# Designing a minibinder against a helix-turn-helix regulator

Target, a helix-turn-helix transcriptional regulator from Eubacteriales: MYQLDYKAMKAKIDSSGMKQKVVAVKAGMKENHLCLILNGKRKCEAGEYISLCKALDIEPGILVKEVKTYEITGES

Starting minibinder, 78 residues: GEEGEEEISEAEANRLLREKGVSYSDAAAFVRSLMKRGPDSRRAVRMFFRFMFPDEPDYGRIALRLLAALKKEAAAAQ

Predicted structure:
């Protein structure tokens, strides 16, 4: 099973030099929406993920995390 | 293995991906990014769909179309 590496994405945002609000605007979403995604409280939709990667100028495959089958949950 | 469904049209594949906010070219770029980590194209496409659309098990037809497109691009580059 594959999931978004939320900690790695947050680290990429922090290292980008951009405020989280700026990243959210570049990705076409409200800053609270991005906050919920990063905390695992909201599912990151496919298009949202692509837009975030483009905003951060990173390749989308690098934040894909493999998860063991018995841990298939979206909880934080 | 041979776990294929019939290949769908490019227009239909584009419509299904766009419904989820993903362009065909972005999907292809994503798959190529995954392949840099080791997986071949078939495995990378499965990783892509499992990651991007975990709730949509019926994307097998889109996967076949994306694989065909990647093969055409590789052939054109050679």
């Amino acid at each position: 099973m594959y999931q978004l590496d939320y900690k790695a994405m947050k680290a990429k945002i922090d290292s980008s030099g951009m405020k989280q609000k700026v990243v959210a605007v570049k990705a076409g979403m409200k800053e609270n929406h991005l906050c919920l995604i990063l905390n695992g409280k909201r599912k990151c939709e496919a298009g949202e993920y692509i837009s975030l990667c483009k905003a951060l100028d990173i390749e989308p495959g690098i934040l894909v995390k493999e998860v063991k089958t018995y841990e298939i949950t979206g909880e934080s | 293995g041979e776990e294929g469904e019939e290949e769908i049209s490019e227009a239909e594949a584009n419509r299904l991906l766009r419904e989820k906010g993903v362009s065909y070219s972005d999907a292809a770029a994503f798959v190529r990014s995954l392949m840099k980590r080791g997986p071949d194209s078939r495995r990378a496409v499965r990783m892509f769909f499992r990651f991007m659309f975990p709730d949509e098990p019926d994307y097998g037809r889109i996967a076949l179309r994306l694989l065909a497109a990647l093969k055409k691009e590789a052939a054109a580059a050679q």

The site combined the target's strand residues M1 to L4, V64 and E66, helical residues including A46, Y49, I50 and K54, and loops around K43 and from E59 to L63. The binder met it mainly with helices 2 and 3 and neighboring loops. All structures and binding outcomes here were computed, not measured. Each design was compared with the template, the best design up to that point, and substitutions always refer to the binder.

## 1. A44I and F51Y

With these helix 3 substitutions, computed binding went down. I44 reached the target's Y2, where alanine had made no steady contact. Y51 gained hydrogen bonds to the target's Y6 and K43 but gave up phenylalanine's packing against Y2, Y49 and V64. The binder's F30 and L34 also lost contacts, so the new bonds may not have repaid the lost packing.

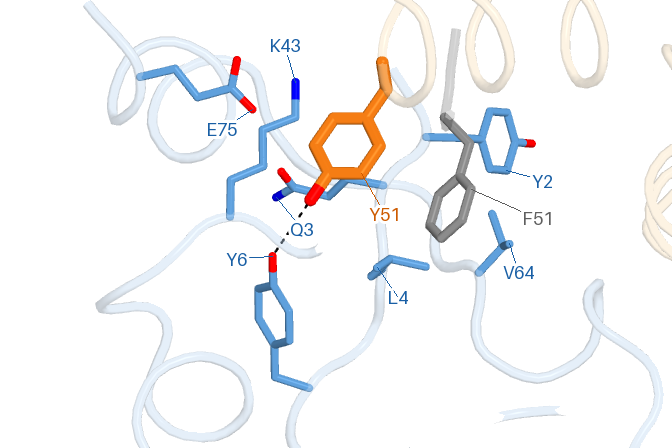
F51Y beside target Y2, L4, Y6 and K43, with the old side chain gray, the new one orange and target residues blue. Only one of the repeated predictions is pictured each time, with dashes for its possible hydrogen bonds; the text counts only contacts that most of the models share.

## 2. L16I, A44I and F51Y

The calculation disfavored this combination. Position 16, in helix 1, had no steady target contact before or after. I44 again met the target's Y2, but Y51 left Y49 and V64 without gaining a hydrogen bond. The salt bridge from binder D55 to target K43 also disappeared.

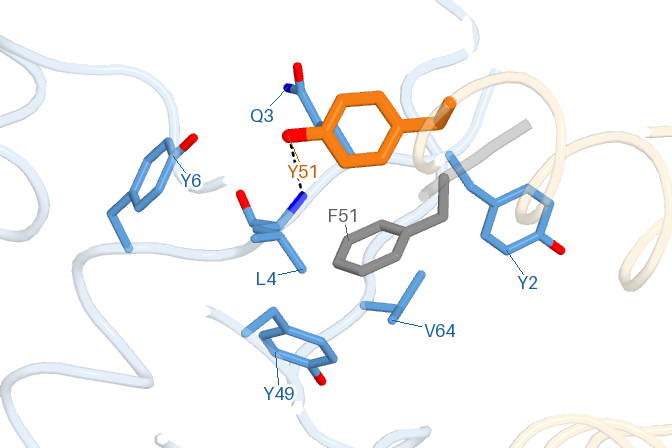
F51Y with target Y2, Q3, L4, Y6, Y49 and V64.

## 3. G38S and F51Y

Computed binding fell sharply, and no reliable complex was predicted. The loop residue G38 had made no steady target contact, whereas F51 had lain against the target's first strand, Y49 and V64. Neither substitution could be blamed individually.

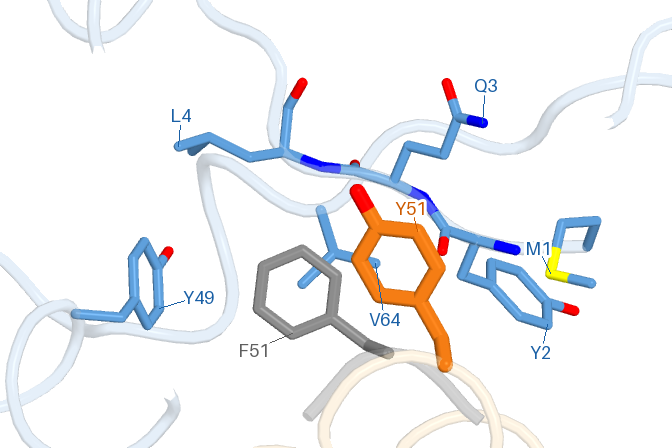
F51Y overlaid on the template's pose, near target Y2, Q3, L4, Y49 and V64.

## 4. L34S and M47W

This pair was strongly disfavored by the calculation, which left the binder's placement uncertain. L34 in helix 2 had covered the target's G61 and V64, and M47 in helix 3 had rested against Y2. Small, polar serine may have exposed a hydrophobic patch, or tryptophan may have been too bulky.

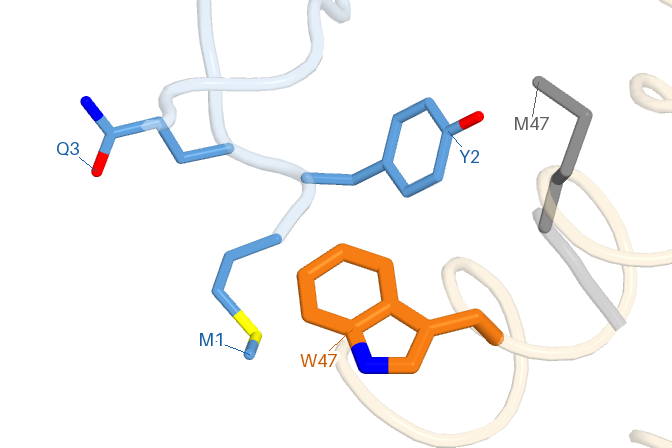
M47W beside target M1, Y2 and Q3.

## 5. S33T and D55N

Computed binding dropped steeply, with no dependable model of the complex. S33 in helix 2 had fitted against the target's P60 while hydrogen bonding to E59 and the G61 backbone. Threonine kept the hydroxyl but added a methyl, possibly crowding that fit. Asparagine removed the charge with which the loop residue D55 had paired with target K43.

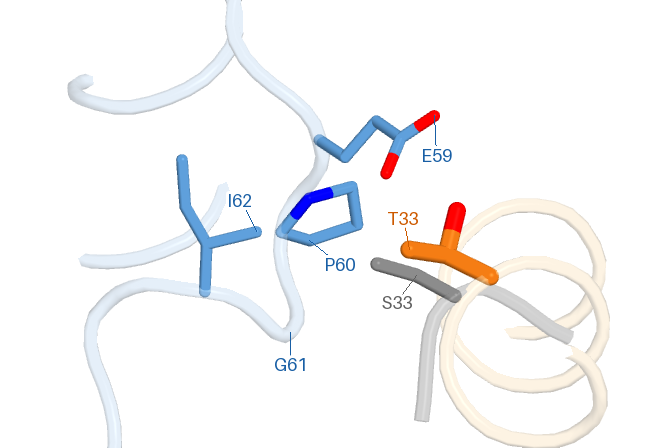
S33T beside the target loop from E59 to I62.

## 6. L34G and R50W

The calculation strongly disfavored these substitutions and settled on no clear binding mode. Glycine removed the side chain that had covered the target's G61 and V64, and it tends to destabilize helices. R50 in helix 3 had only grazed target Y2, so the effect of tryptophan was hard to infer.

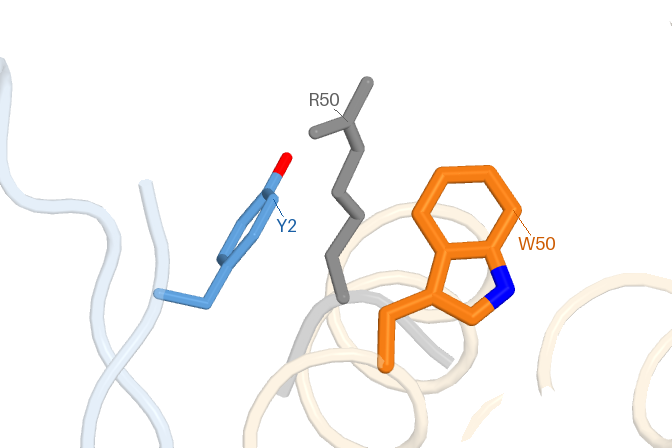
R50W near target Y2.

## 7. D26E and F51Y

Computed binding went far down, and the predicted arrangement was unreliable. D26 in helix 2 had lain against the target's I50 and formed a salt bridge with K54. Glutamate kept the charge but reached farther, which may have spoiled that geometry. The accompanying change to F51's packing could also have contributed.

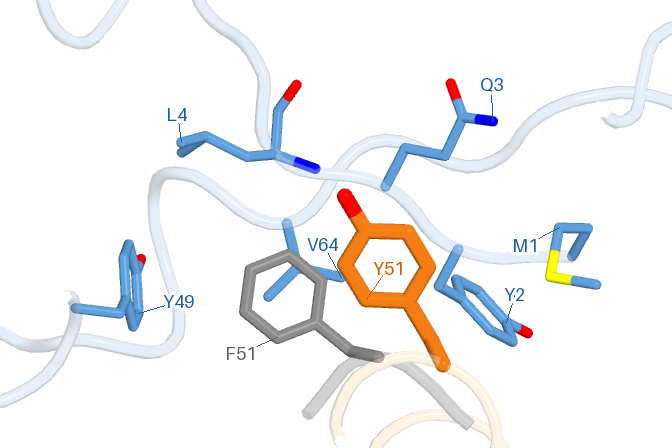
F51Y superimposed on the template's pose, with target M1 to L4, Y49 and V64.

## 8. L34F and P54S

This design was disfavored by the calculation and lacked a trustworthy placement. Phenylalanine kept position 34 hydrophobic, but its ring may have fitted poorly over the target's G61 and V64. Serine replaced a proline that had touched target K43 and probably stiffened the binder's loop.

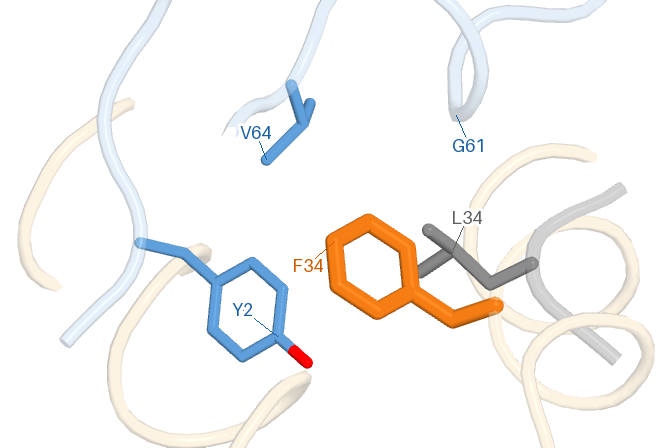
L34F near target Y2, G61 and V64.

## 9. F30L, G38S and A44I

Computed binding went up, and this design became the template. F30 in helix 2 had touched the target's Y49, I50, P60, G61 and V64, while the smaller leucine kept only P60. I44 packed against target Y2, and S38 brushed it. The binder's F48 gained target Y2 and Q3, although F51 lost Y2 and Y49.

A smaller residue at position 30 may have let the helices settle differently against the target's first strand. No design isolated that effect, and both companion substitutions had appeared in disfavored designs.

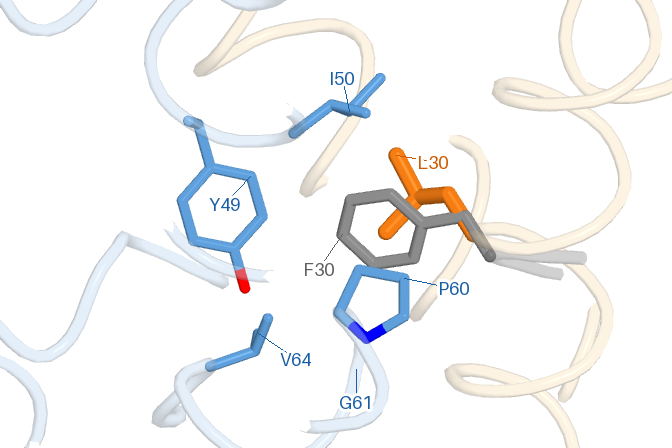
F30L among target Y49, I50, P60, G61 and V64.

## 10. K20L and S33Y

A large fall in computed binding followed, with no credible docked structure. K20 in helix 1 had only skimmed the target's G47. Tyrosine was far larger than the serine that had hydrogen bonded to the target's E59 and G61. Together with design 5, this suggested little room at position 33, although both designs carried a second substitution.

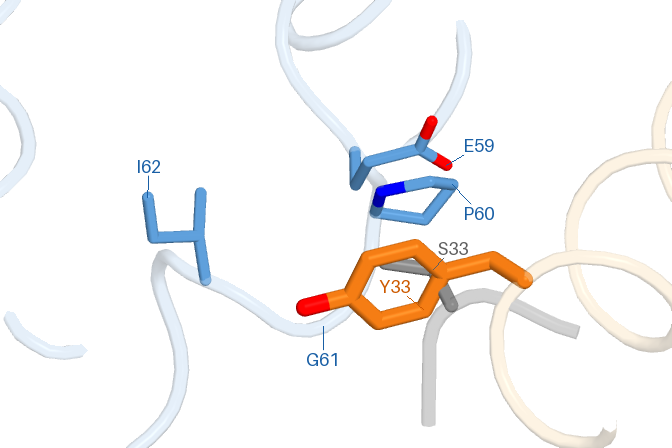
S33Y with target E59, P60, G61 and I62.

## 11. G21A, M52F and F53Q

The trio was heavily disfavored by the calculation, and its position on the target was unresolved. The loop residue G21 had lightly touched target G47. M52, ending helix 3, had packed against the target's A46 and Y49, and F53 against A46. A rigid ring at 52 and a polar amide at 53 may have suited this nonpolar patch poorly.

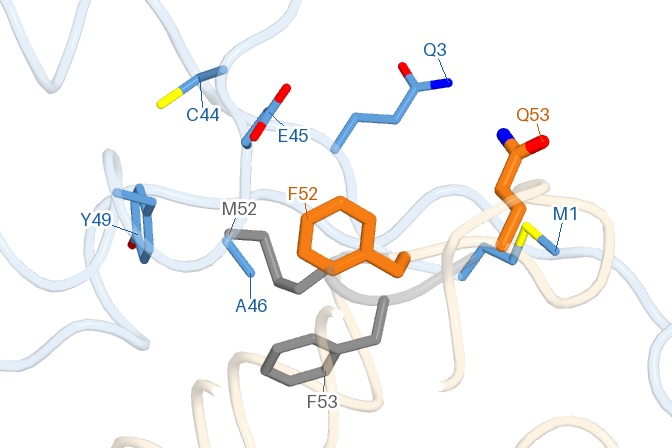
M52F and F53Q near target C44, E45, A46 and Y49.

## 12. F51Y and L70V

The calculation favored this pair, and both substitutions were carried forward. Y51 kept phenylalanine's packing against the target's Q3 and L4 and added a hydrogen bond to Y6. Position 70, in helix 4, had no steady target contact with either side chain. The binder's P54 lost touch with target K43.

Design 1 had formed the Y6 bond too, but at a cost in packing. In this template F51 had already left the target's Y2, Y49 and V64, so tyrosine perhaps had less to lose. A contribution from V70 remained possible.

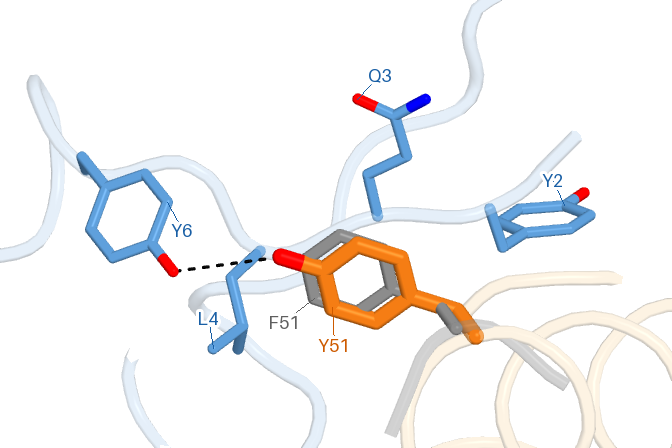
F51Y beside target Y2, Q3, L4 and Y6.

## 13. L34A, K36R and F53Y

Computed binding declined sharply, and the complex could not be modelled with confidence. Alanine shortened the side chain that had met target V64. Arginine kept the charge of K36, the helix 2 partner of target E59, but changed its shape, while Y53 added a hydroxyl near target A46. Every replacement of L34 had been disfavored, though never tested alone.

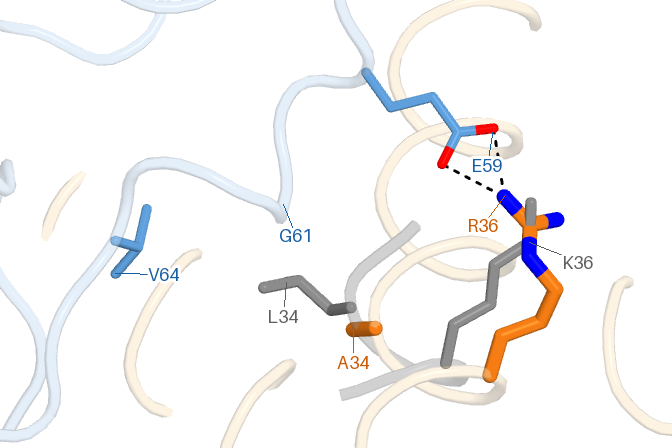
K36R and L34A with target E59, G61 and V64.

## 14. E7P and I8A

Computed binding rose, making this the new template. Both positions lay in the binder's N-terminal loop and made no steady target contact before or after. The contacts did not explain the gain.

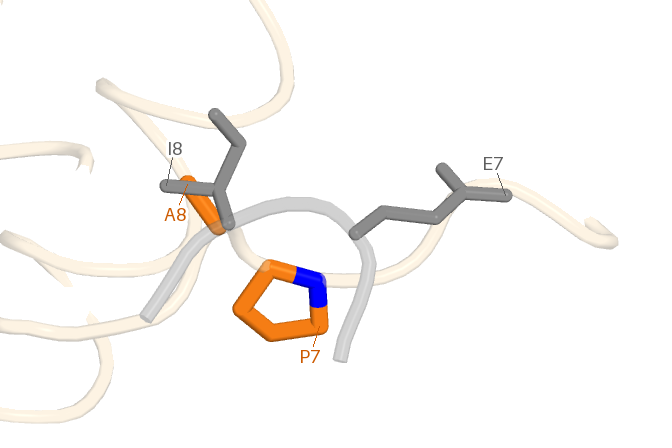
E7P and I8A, with the old binder laid onto the new pose and no target residue close enough to draw.

## 15. L30I, R43M and I44F

These substitutions were strongly disfavored by the calculation. I30 kept the target's P60 and added I50, while F44 kept Y2 and added V64. However, the binder's R43 in helix 3 had hydrogen bonded to target Y2 and formed a salt bridge with E66, and methionine did neither. The binder's F48 also left target Y2 and Q3, and R37 lost its bond to I62. The added packing apparently could not offset these losses.

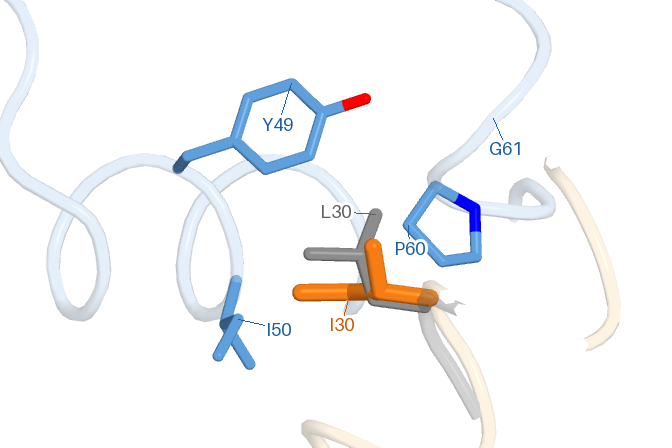
L30I near target Y49, I50, P60 and G61.

## 16. R37T and F48M

Computed binding went down by a wide margin. R37 in helix 2 had hydrogen bonded to the target backbone at G61, I62 and V64, but the short threonine reached only G61. M48 kept the target's Y2, Q3 and V64 while losing L4. Arginine's reach and phenylalanine's broad ring probably suited this surface better, though their effects were not separated.

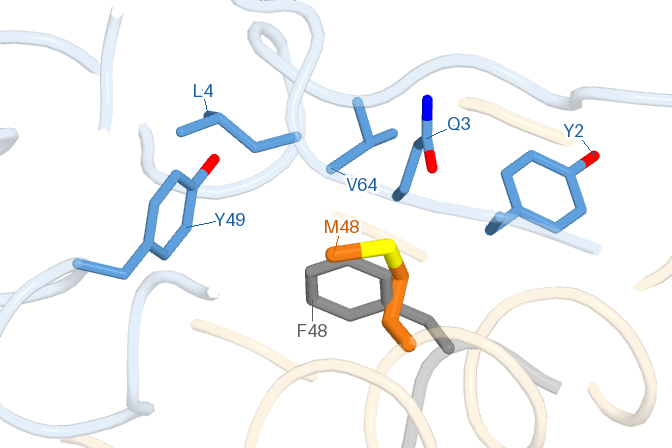
F48M among target Y2, Q3, L4, Y49 and V64.

## What the target wants from a binder

Design 14 was the best overall, carrying E7P, I8A, F30L, G38S, A44I, F51Y and L70V. Its interface was confidently predicted, and its computed binding was far above that of the starting design.

Final sequence: GEEGEEPASEAEANRLLREKGVSYSDAAALVRSLMKRSPDSRRIVRMFFRYMFPDEPDYGRIALRLLAAVKKEAAAAQ

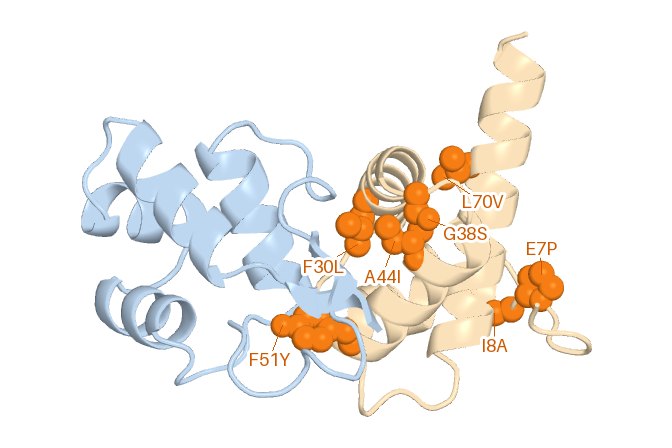
The final complex, with the target pale blue, the binder pale orange and side chains changed from the start as orange spheres.

The predictions favored hydrophobic cover for the target's first strand, supplied by binder I44, M47, F48 and Y51. Tyrosine at 51, bonded to target Y6, was favored only in the later background. Binder V22, M52 and F53 gave nonpolar cover to target A46, while leucines at 30 and 34 met P60 and V64.

On the polar side, the predictions favored a small serine at 33 and a long arginine at 37 to bond with the target's loop backbone. Binder D26, K36 and R43 supplied charges opposite to target K54, E59 and E66.

The calculations argued against enlarging S33, replacing L34, shortening R37, neutralizing R43 or making position 53 more polar, and even conservative swaps such as D26E appeared in strongly disfavored designs. Because every design combined substitutions, these preferences remained inferences about individual positions.